# Nanobody design against a pectinesterase inhibitor domain-containing protein from Apioideae

Target sequence: MASNMYQHLARVWLVMAMIGLFASATEAFGNNRFCKTSDYKQICNLMVKDANNWHDATRNAIQSSIDVAVTLQKMTPTLDKALGRLPGNSKDSTTSTCKETFDNTVDDLKQCLKFLDNNDTASLNIHLSAATSVTDCQDAFQESGAELPPRVAKITEELSKYVSNCLAVSEQT

Starting nanobody, numbered sequentially rather than by an antibody scheme: QVQLQESGGGLVQAGGSLRLSCAASGSTKIFVVMGWYRQAPGKQREFVAISLLASTFYAGSVKGRFTISRDNAKNTVYLQMNSLEPEDTAVYYCNVFNGASEYWGQGTQVTVSA

Predicted structure:
Amino acid sequence: MASNMYQHLARVWLVMAMIGLFASATEAFGNNRFCKTSDYKQICNLMVKDANNWHDATRNAIQSSIDVAVTLQKMTPTLDKALGRLPGNSKDSTTSTCKETFDNTVDDLKQCLKFLDNNDTASLNIHLSAATSVTDCQDAFQESGAELPPRVAKITEELSKYVSNCLAVSEQT
Amino acid sequence: QVQLQESGGGLVQAGGSLRLSCAASGSTKIFVVMGWYRQAPGKQREFVAISLLASTFYAGSVKGRFTISRDNAKNTVYLQMNSLEPEDTAVYYCNVFNGASEYWGQGTQVTVSA
Repeated sequence: MASNMYQHLARVWLVMAMIGLFASATEAFGNNRFCKTSDYKQICNLMVKDANNWHDATRNAIQSSIDVAVTLQKMTPTLDKALGRLPGNSKDSTTSTCKETFDNTVDDLKQCLKFLDNNDTASLNIHLSAATSVTDCQDAFQESGAELPPRVAKITEELSKYVSNCLAVSEQT
Repeated sequence: QVQLQESGGGLVQAGGSLRLSCAASGSTKIFVVMGWYRQAPGKQREFVAISLLASTFYAGSVKGRFTISRDNAKNTVYLQMNSLEPEDTAVYYCNVFNGASEYWGQGTQVTVSA
């Protein structure tokens, strides 16, 4: 369809970009613009996938975070083993805190999808900010004197990066 | 509908290697969480490995011997299993999440003979 001249000029433009200002054009093309303020840009670019608008970028980031949060939620039953030497009331309190933390994080992120679909950016930002409390389970283990299983601790830390990216993306309206 | 196709299982001697593959198809191009679980006869299904977008996590019993990897363009997750031991004998299941929904493969048998 395009003439051979247009294809030749496009190739010349790409070569000139490589020689002169290619780094700026390549960075814009290789980095999603909705991730520019992210502290975790590699993860952010993967989370937003190929989105080219704010709504899709924000939705993809939230969906990615939900997938990780549900993974943590499903690990809640395995925490009883790690608490097995605690007194029963301390064990129940720690287990309850972790269940509530992961359930609330999943619920907040799912509500963010609903607020996004309704163009309610104020509620979106409030619930994204609330989802940053995903570390409450780790704090409860530390207070009880038990050690959070390393896999749960590491995935919780990763989820915190995903939620941070949701905030960074959503702020790029 | 997400569909998972596992392959690469089989019979291998102790010390040997196998590579499992799980290809996912459906409406989602990239799954954020992909993983492997296993179940030996008479035992509960246990975690083997999970891949997030940029990070991986392993059960202690397989760390250093097994490597999870992914190809996002193909929506495929792999499990490279080296230095196999008879205790690794199990049905291996692929697991992915798509938002609120969890999907499991039908499983592939891995048998490690002494």

All structures and binding effects here were computed, not measured, and could be wrong.

## CDR1 and CDR2 against the target helices

Trial 1 made the replacements V33Y+L52Y. Binder Val33 had touched target Asp67 and Val68, and binder Leu52 had touched target Val68 and Glu158. The pair came out as a heavy loser for predicted binding. The variant could not be placed reliably on the target, perhaps because one or both rings crowded the area around Val68.

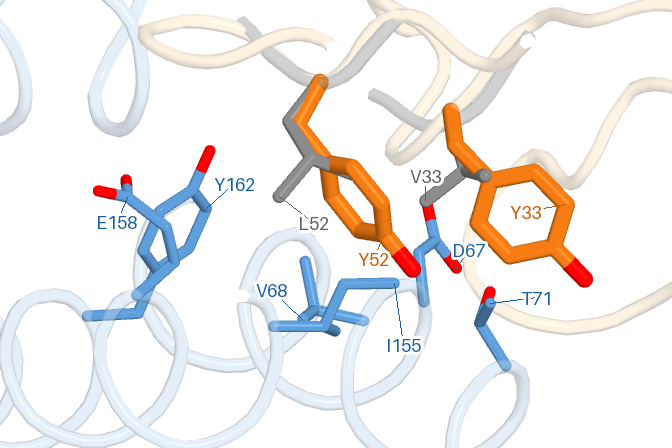
V33Y+L52Y laid onto the earlier pose near target Asp67, Val68 and Glu158, with old side chains gray, new ones orange and target residues blue. In every panel, a dashed line is a polar contact in that particular model; only those that persist from model to model count as bonds in the text.

Trial 2 introduced L53Y+F57S. Binder Leu53 had rested against target Leu46, Met47 and Tyr162, with a backbone hydrogen bond to Tyr162, while binder Phe57 lay on target Lys154 and Ile155. No net effect on binding was predicted, and the baseline stayed. The binder took a different pose, in which Tyr53 met target Asp67 and Val68 and hydrogen-bonded to Thr71, and Ser57 only grazed target Lys154 and Glu158. The tie therefore said little about either replacement in the original pose.

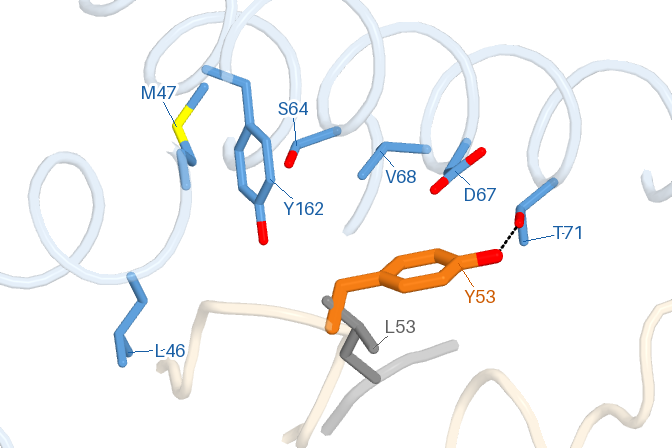
L53Y, shown with target Leu46, Met47, Asp67, Val68, Thr71 and Tyr162.

Trial 3 combined K29S+F57Y. Binder Lys29 had no steady partner, and binder Phe57 touched target Lys154 and Ile155. With these replacements, the binder was predicted to hold the target more firmly, and the variant became the baseline. Ser29 reached target Lys49, while Tyr57 kept the old ring's contacts. Removing a positive charge near Lys49 may have helped, but neither replacement was tested alone.

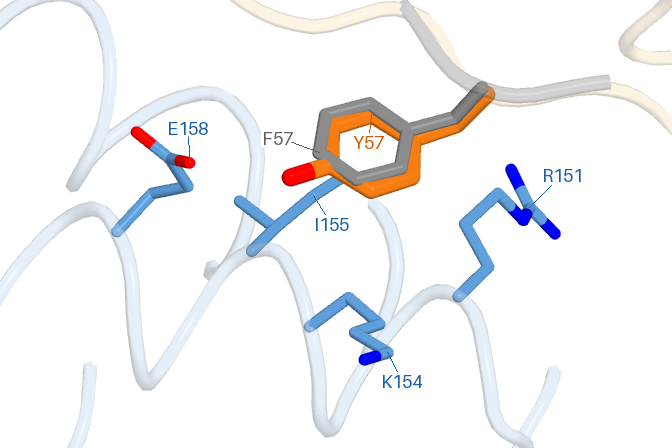
F57Y beside target Arg151, Lys154, Ile155 and Glu158.

Trial 4 tested V33L, where the binder's valine touched target Asp67, Val68 and Thr71. According to the structural model, binding decreased sharply. No dependable pose emerged. Leucine is also hydrophobic but reaches farther, which suggested that this spot had little spare room.

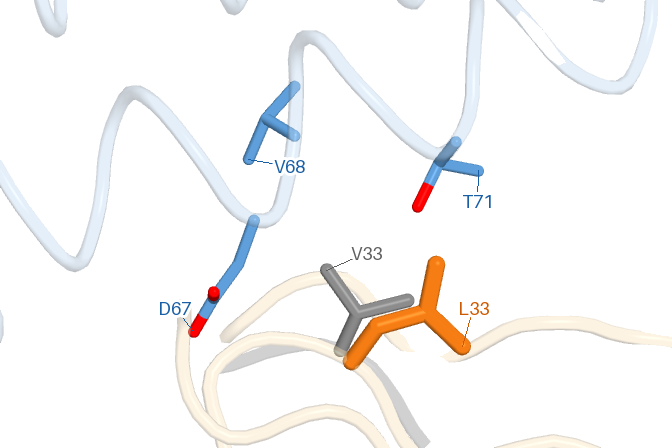
V33L laid onto the earlier pose, with target Asp67, Val68 and Thr71.

## CDR2 at the target's Leu46, Met47 and Tyr162 patch

Trial 5 made L53D, replacing the binder leucine that sat against target Leu46, Met47 and Tyr162. Binding was expected to fall far below the baseline. The model settled on no trustworthy arrangement, plausibly because a carboxylate would lose its surrounding water on this hydrophobic patch and gain little in return.

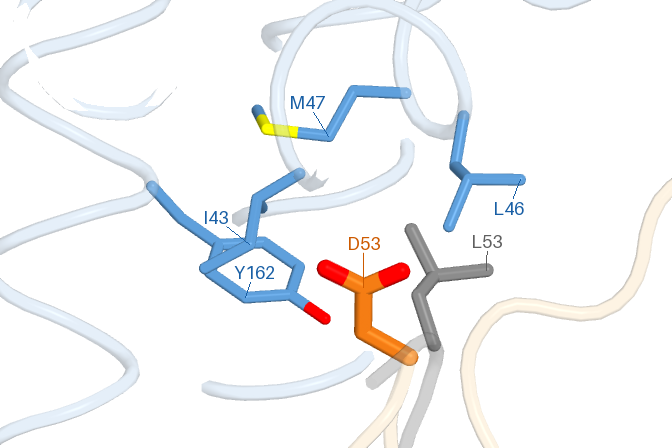
L53D laid onto the earlier pose, among target Ile43, Leu46, Met47 and Tyr162.

Trial 6 tried L53M at the same binder leucine, with the same target neighbours. It proved a major loser for predicted binding, and its placement was also uncertain. Hydrophobicity alone seemed insufficient: the patch may have suited leucine's branched shape, given that even the tolerated tyrosine of trial 2 had sat elsewhere.

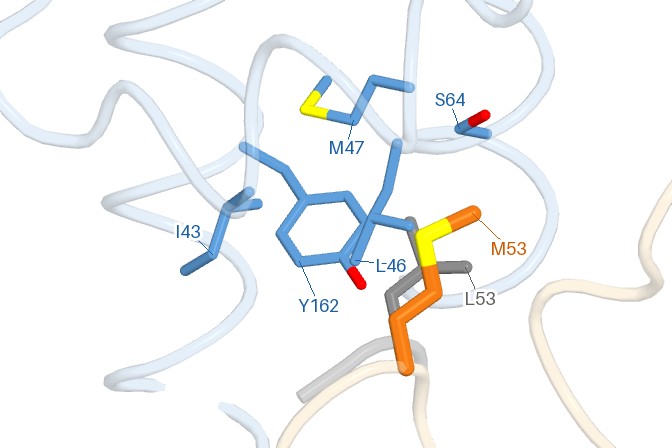
L53M with target Ile43, Leu46, Met47, Ser64 and Tyr162.

## Around target Ser64, Gln42 and Asp67

Trial 7 introduced V32T+A54L. Binder Val32 had touched target Ser64, Asp67 and Tyr162, whereas binder Ala54 scarcely reached target Gln42 and Ile43. The predicted result was enhanced binding, and both replacements entered the baseline. Thr32 kept valine's contacts and added a hydrogen bond to Ser64. Leu54 settled against target Gln42, Ile43 and Leu46, extending the hydrophobic contact beside binder Leu53. Either could have contributed.

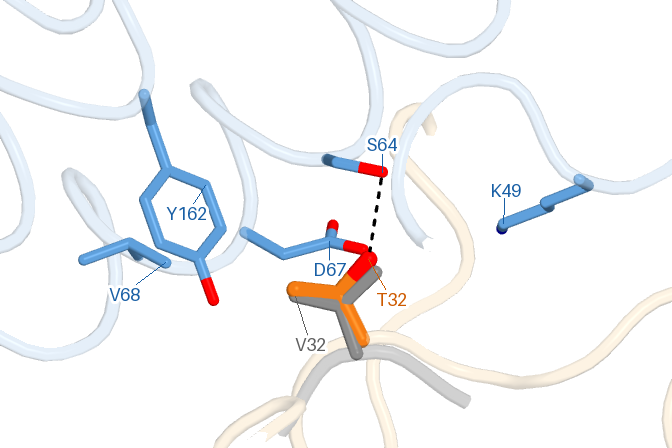
V32T near target Ser64, Asp67 and Tyr162.

Trial 8 made F97I in CDR3, where the binder's phenylalanine had leaned on target Asp67, Val70 and Lys74. The modelled binder held the target more firmly, and this became the baseline. Ile97 retained Asp67 and Val70 but touched target Thr71 in place of Lys74. A compact, branched side chain probably fitted this helix surface better than a ring.

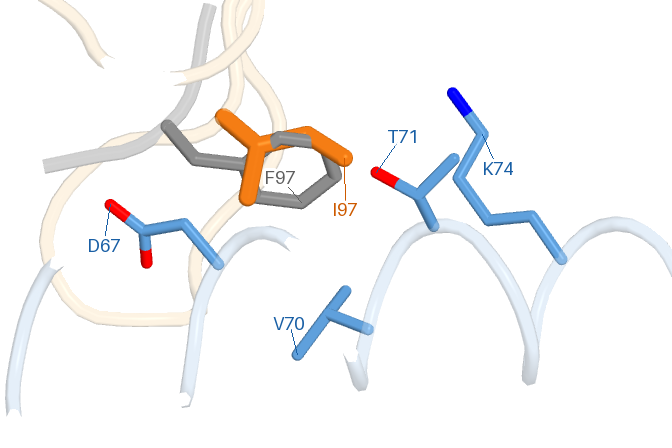
F97I against target Asp67, Val70, Thr71 and Lys74.

Trial 9 paired T32V+N98H. Binder Thr32 hydrogen-bonded to target Ser64 and touched Tyr162, and binder Asn98 only brushed target Asp67. According to the model, binding was essentially unaffected, so the baseline was kept. Val32 retained the contacts without the hydrogen bond, and His98 remained peripheral. Nearby, the backbone bond to target Lys49 passed from binder Ile30 to Thr28. The Ser64 bond thus looked dispensable, hinting that Leu54 mattered more in trial 7.

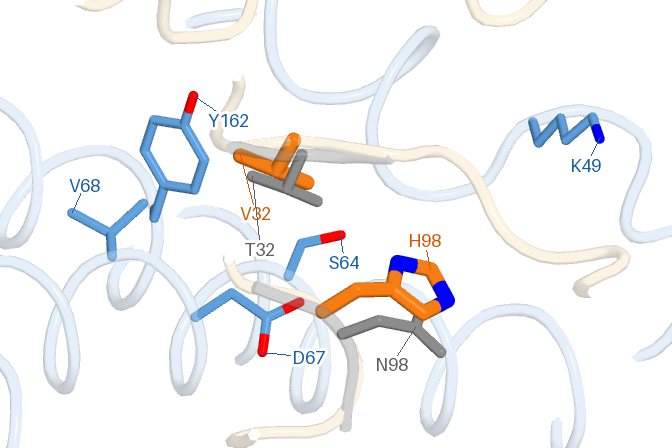
T32V+N98H, shown with target Lys49, Ser64, Asp67 and Tyr162.

## CDR2 and CDR3 along the helix faces

Trial 10 tested L52I+Y57F. Binder Leu52 touched target Val68 and Glu158. In this baseline, binder Tyr57 lay along target Arg151, Lys154 and Ile155 and hydrogen-bonded to Glu158. Binding was expected to stay level, and neither replacement was adopted. Ile52 shifted to Ile155, while Phe57 kept the ring contacts without the hydrogen bond. Binder Leu53 lost its backbone bond to target Tyr162, but binder Ile30 gained target Leu46, so small changes may have balanced out.

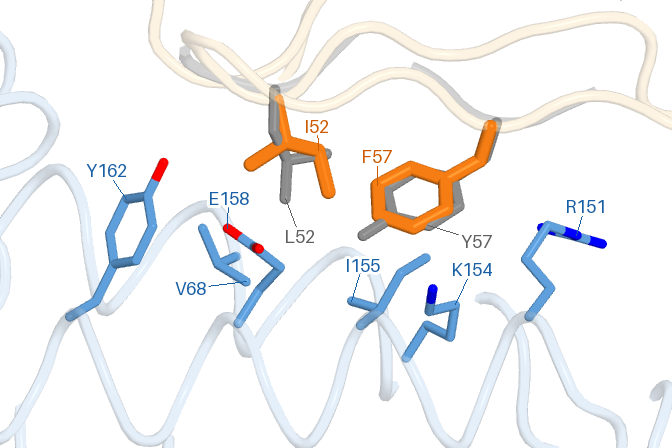
L52I+Y57F with target Val68, Arg151, Lys154, Ile155 and Glu158.

Trial 11 made I97N, replacing the binder isoleucine that touched target Asp67, Val70 and Thr71. It was a decided loser for predicted binding. The pose changed, leaving Asn97 hydrogen-bonded to target Gln42 instead. A polar amide probably could not supply the hydrophobic contact that both isoleucine and phenylalanine had made at Val70.

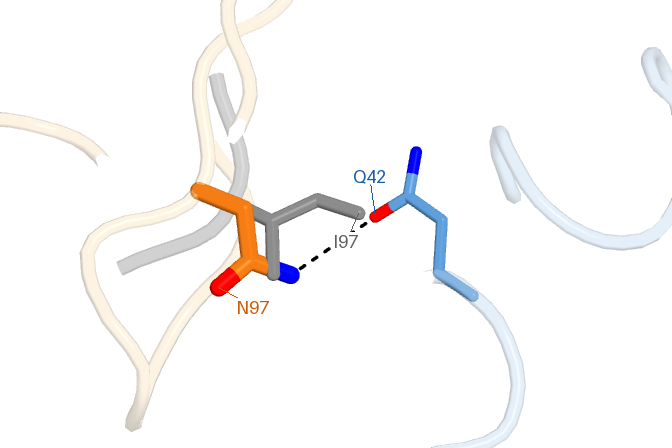
I97N and target Gln42, with the old binder laid onto the new pose.

Trial 12 combined L54I+Y57F. Binder Leu54 touched target Gln42, Ile43 and Leu46, and binder Tyr57 had its ring contacts and its bond to target Glu158. No net change in binding was computed, and the baseline stood. Ile54 kept Gln42 and Leu46, and Phe57 again lay along target Arg151, Lys154 and Ile155. This second tie suggested that the hydroxyl at position 57 added little.

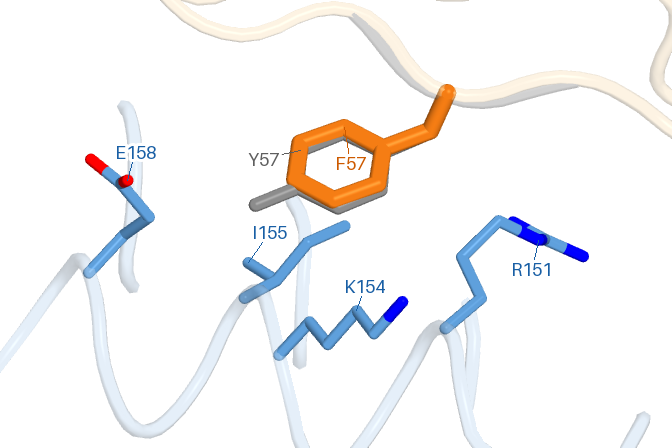
Y57F near target Arg151, Lys154, Ile155 and Glu158, with the old binder laid onto the new pose.

## Beside target Val68 and Glu158

Trial 13 introduced L52Y+A59V. Binder Leu52 contacted target Val68 and Glu158, and binder Ala59 lightly met target Arg151. The variant was predicted to hold the target far less firmly. Tyr52 kept leucine's partners, and Val59 had no steady contact. Although binder Tyr37 gained a hydrogen bond to Arg151, binder Tyr57 lost both target Ile155 and its bond to Glu158, as if the new ring had displaced it.

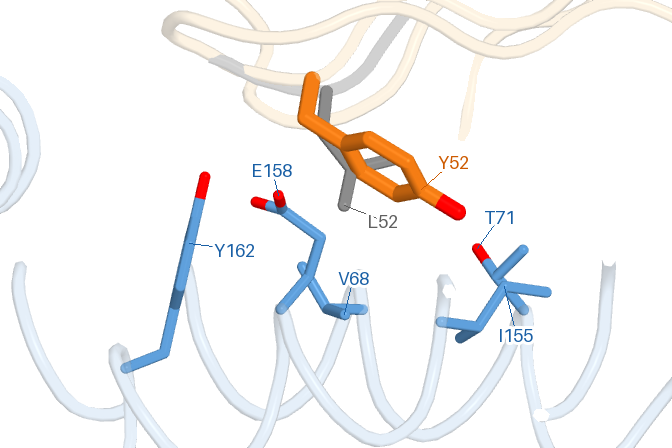
L52Y among target Val68, Thr71, Ile155, Glu158 and Tyr162.

Trial 14 made V33I+E102Q. Binder Val33 touched target Asp67 and Val68, and binder Glu102 formed a salt bridge with target Lys74. The model indicated a steep decrease in binding. Both new residues kept their neighbours, but the salt bridge vanished, as did the backbone bond from binder Ala100 to Asp67. Binder Lys63 also came close to the like-charged target Lys154. Lost charge pairing, extra bulk at position 33, or both could have been responsible.

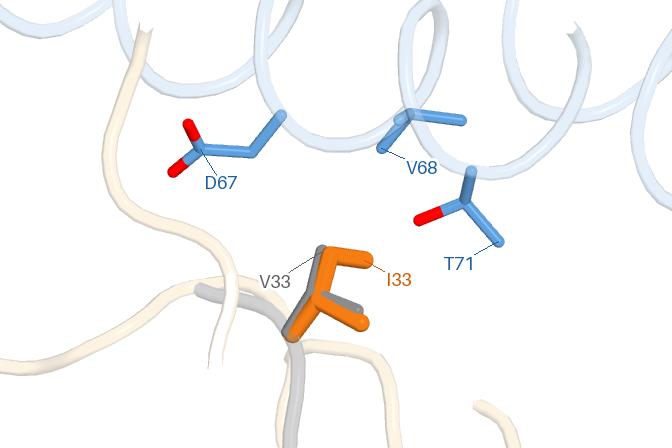
V33I beside target Asp67, Val68 and Thr71, with the old binder laid onto the new pose.

Trial 15 tested L52Y alone, at the binder leucine touching target Val68 and Glu158. Binding was expected to drop well below the baseline. Tyr52 kept both partners, but binder Tyr57 again lost target Ile155 and Glu158, and binder Ile97 lost target Val70. The tyrosine was therefore harmful without A59V, probably because its bulk pushed other contacts out of place.

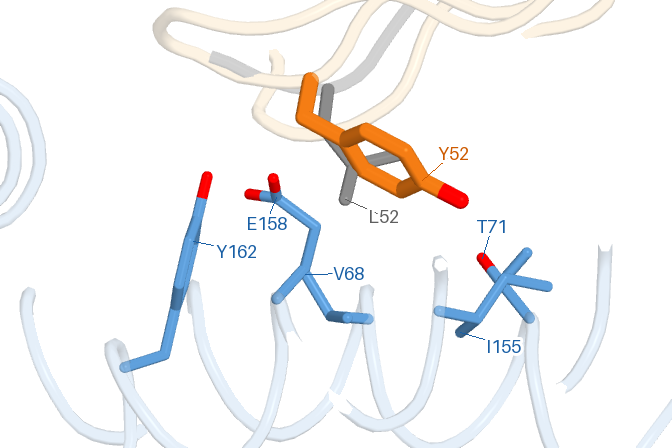
L52Y with target Val68, Thr71, Ile155, Glu158 and Tyr162.

## The edges near target Lys49 and Asp67

Trial 16 paired S29A+N98D. Binder Ser29 touched target Lys49, and binder Asn98 skimmed target Asp67. The pair was neutral for predicted binding and was not carried forward. Ala29 made only faint contact with Lys49, and Asp98 put a like charge near Asp67 at no evident net cost. Both positions seemed tolerant.

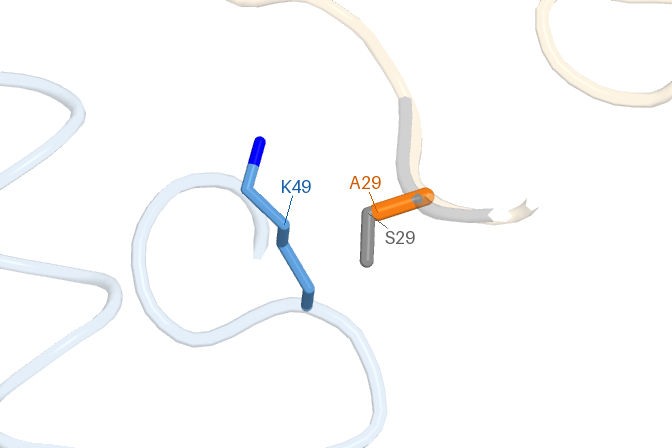
S29A next to target Lys49.

## What the target wants from a binder

The best design was the baseline from trial 8, carrying K29S+V32T+A54L+F57Y+F97I. It was predicted to bind far better than the starting nanobody, with a confidently modelled interface.

Final sequence: QVQLQESGGGLVQAGGSLRLSCAASGSTSIFTVMGWYRQAPGKQREFVAISLLLSTYYAGSVKGRFTISRDNAKNTVYLQMNSLEPEDTAVYYCNVINGASEYWGQGTQVTVSA

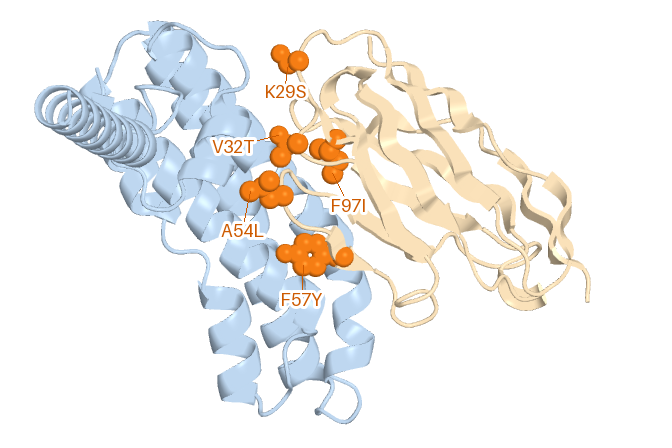
The final complex, with the target pale blue, the binder pale orange and side chains that differ from the start as orange spheres.

The predictions favored closely fitting, branched hydrophobic residues at the centre of the interface. On the binder, these were Val33 and leucine or isoleucine at 52 beside target Val68 and Ile155, Leu53 on target Leu46, Met47 and Tyr162, leucine or isoleucine at 54 by target Gln42 and Leu46, and Ile97 on target Val70 and Thr71. Either aromatic ring tried at binder position 57 suited target Arg151, Lys154 and Ile155.

Around this core, the favored design kept backbone hydrogen bonds to target Lys49, Asp67, Arg151 and Tyr162, along with the salt bridge from binder Glu102 to target Lys74, whose value was never isolated. Binder positions 29 and 32 accepted small side chains, polar or not, and 98 tolerated histidine or aspartate. The predictions argued against anything larger than valine at binder position 33, tyrosine at 52, aspartate or methionine at 53, and asparagine at 97.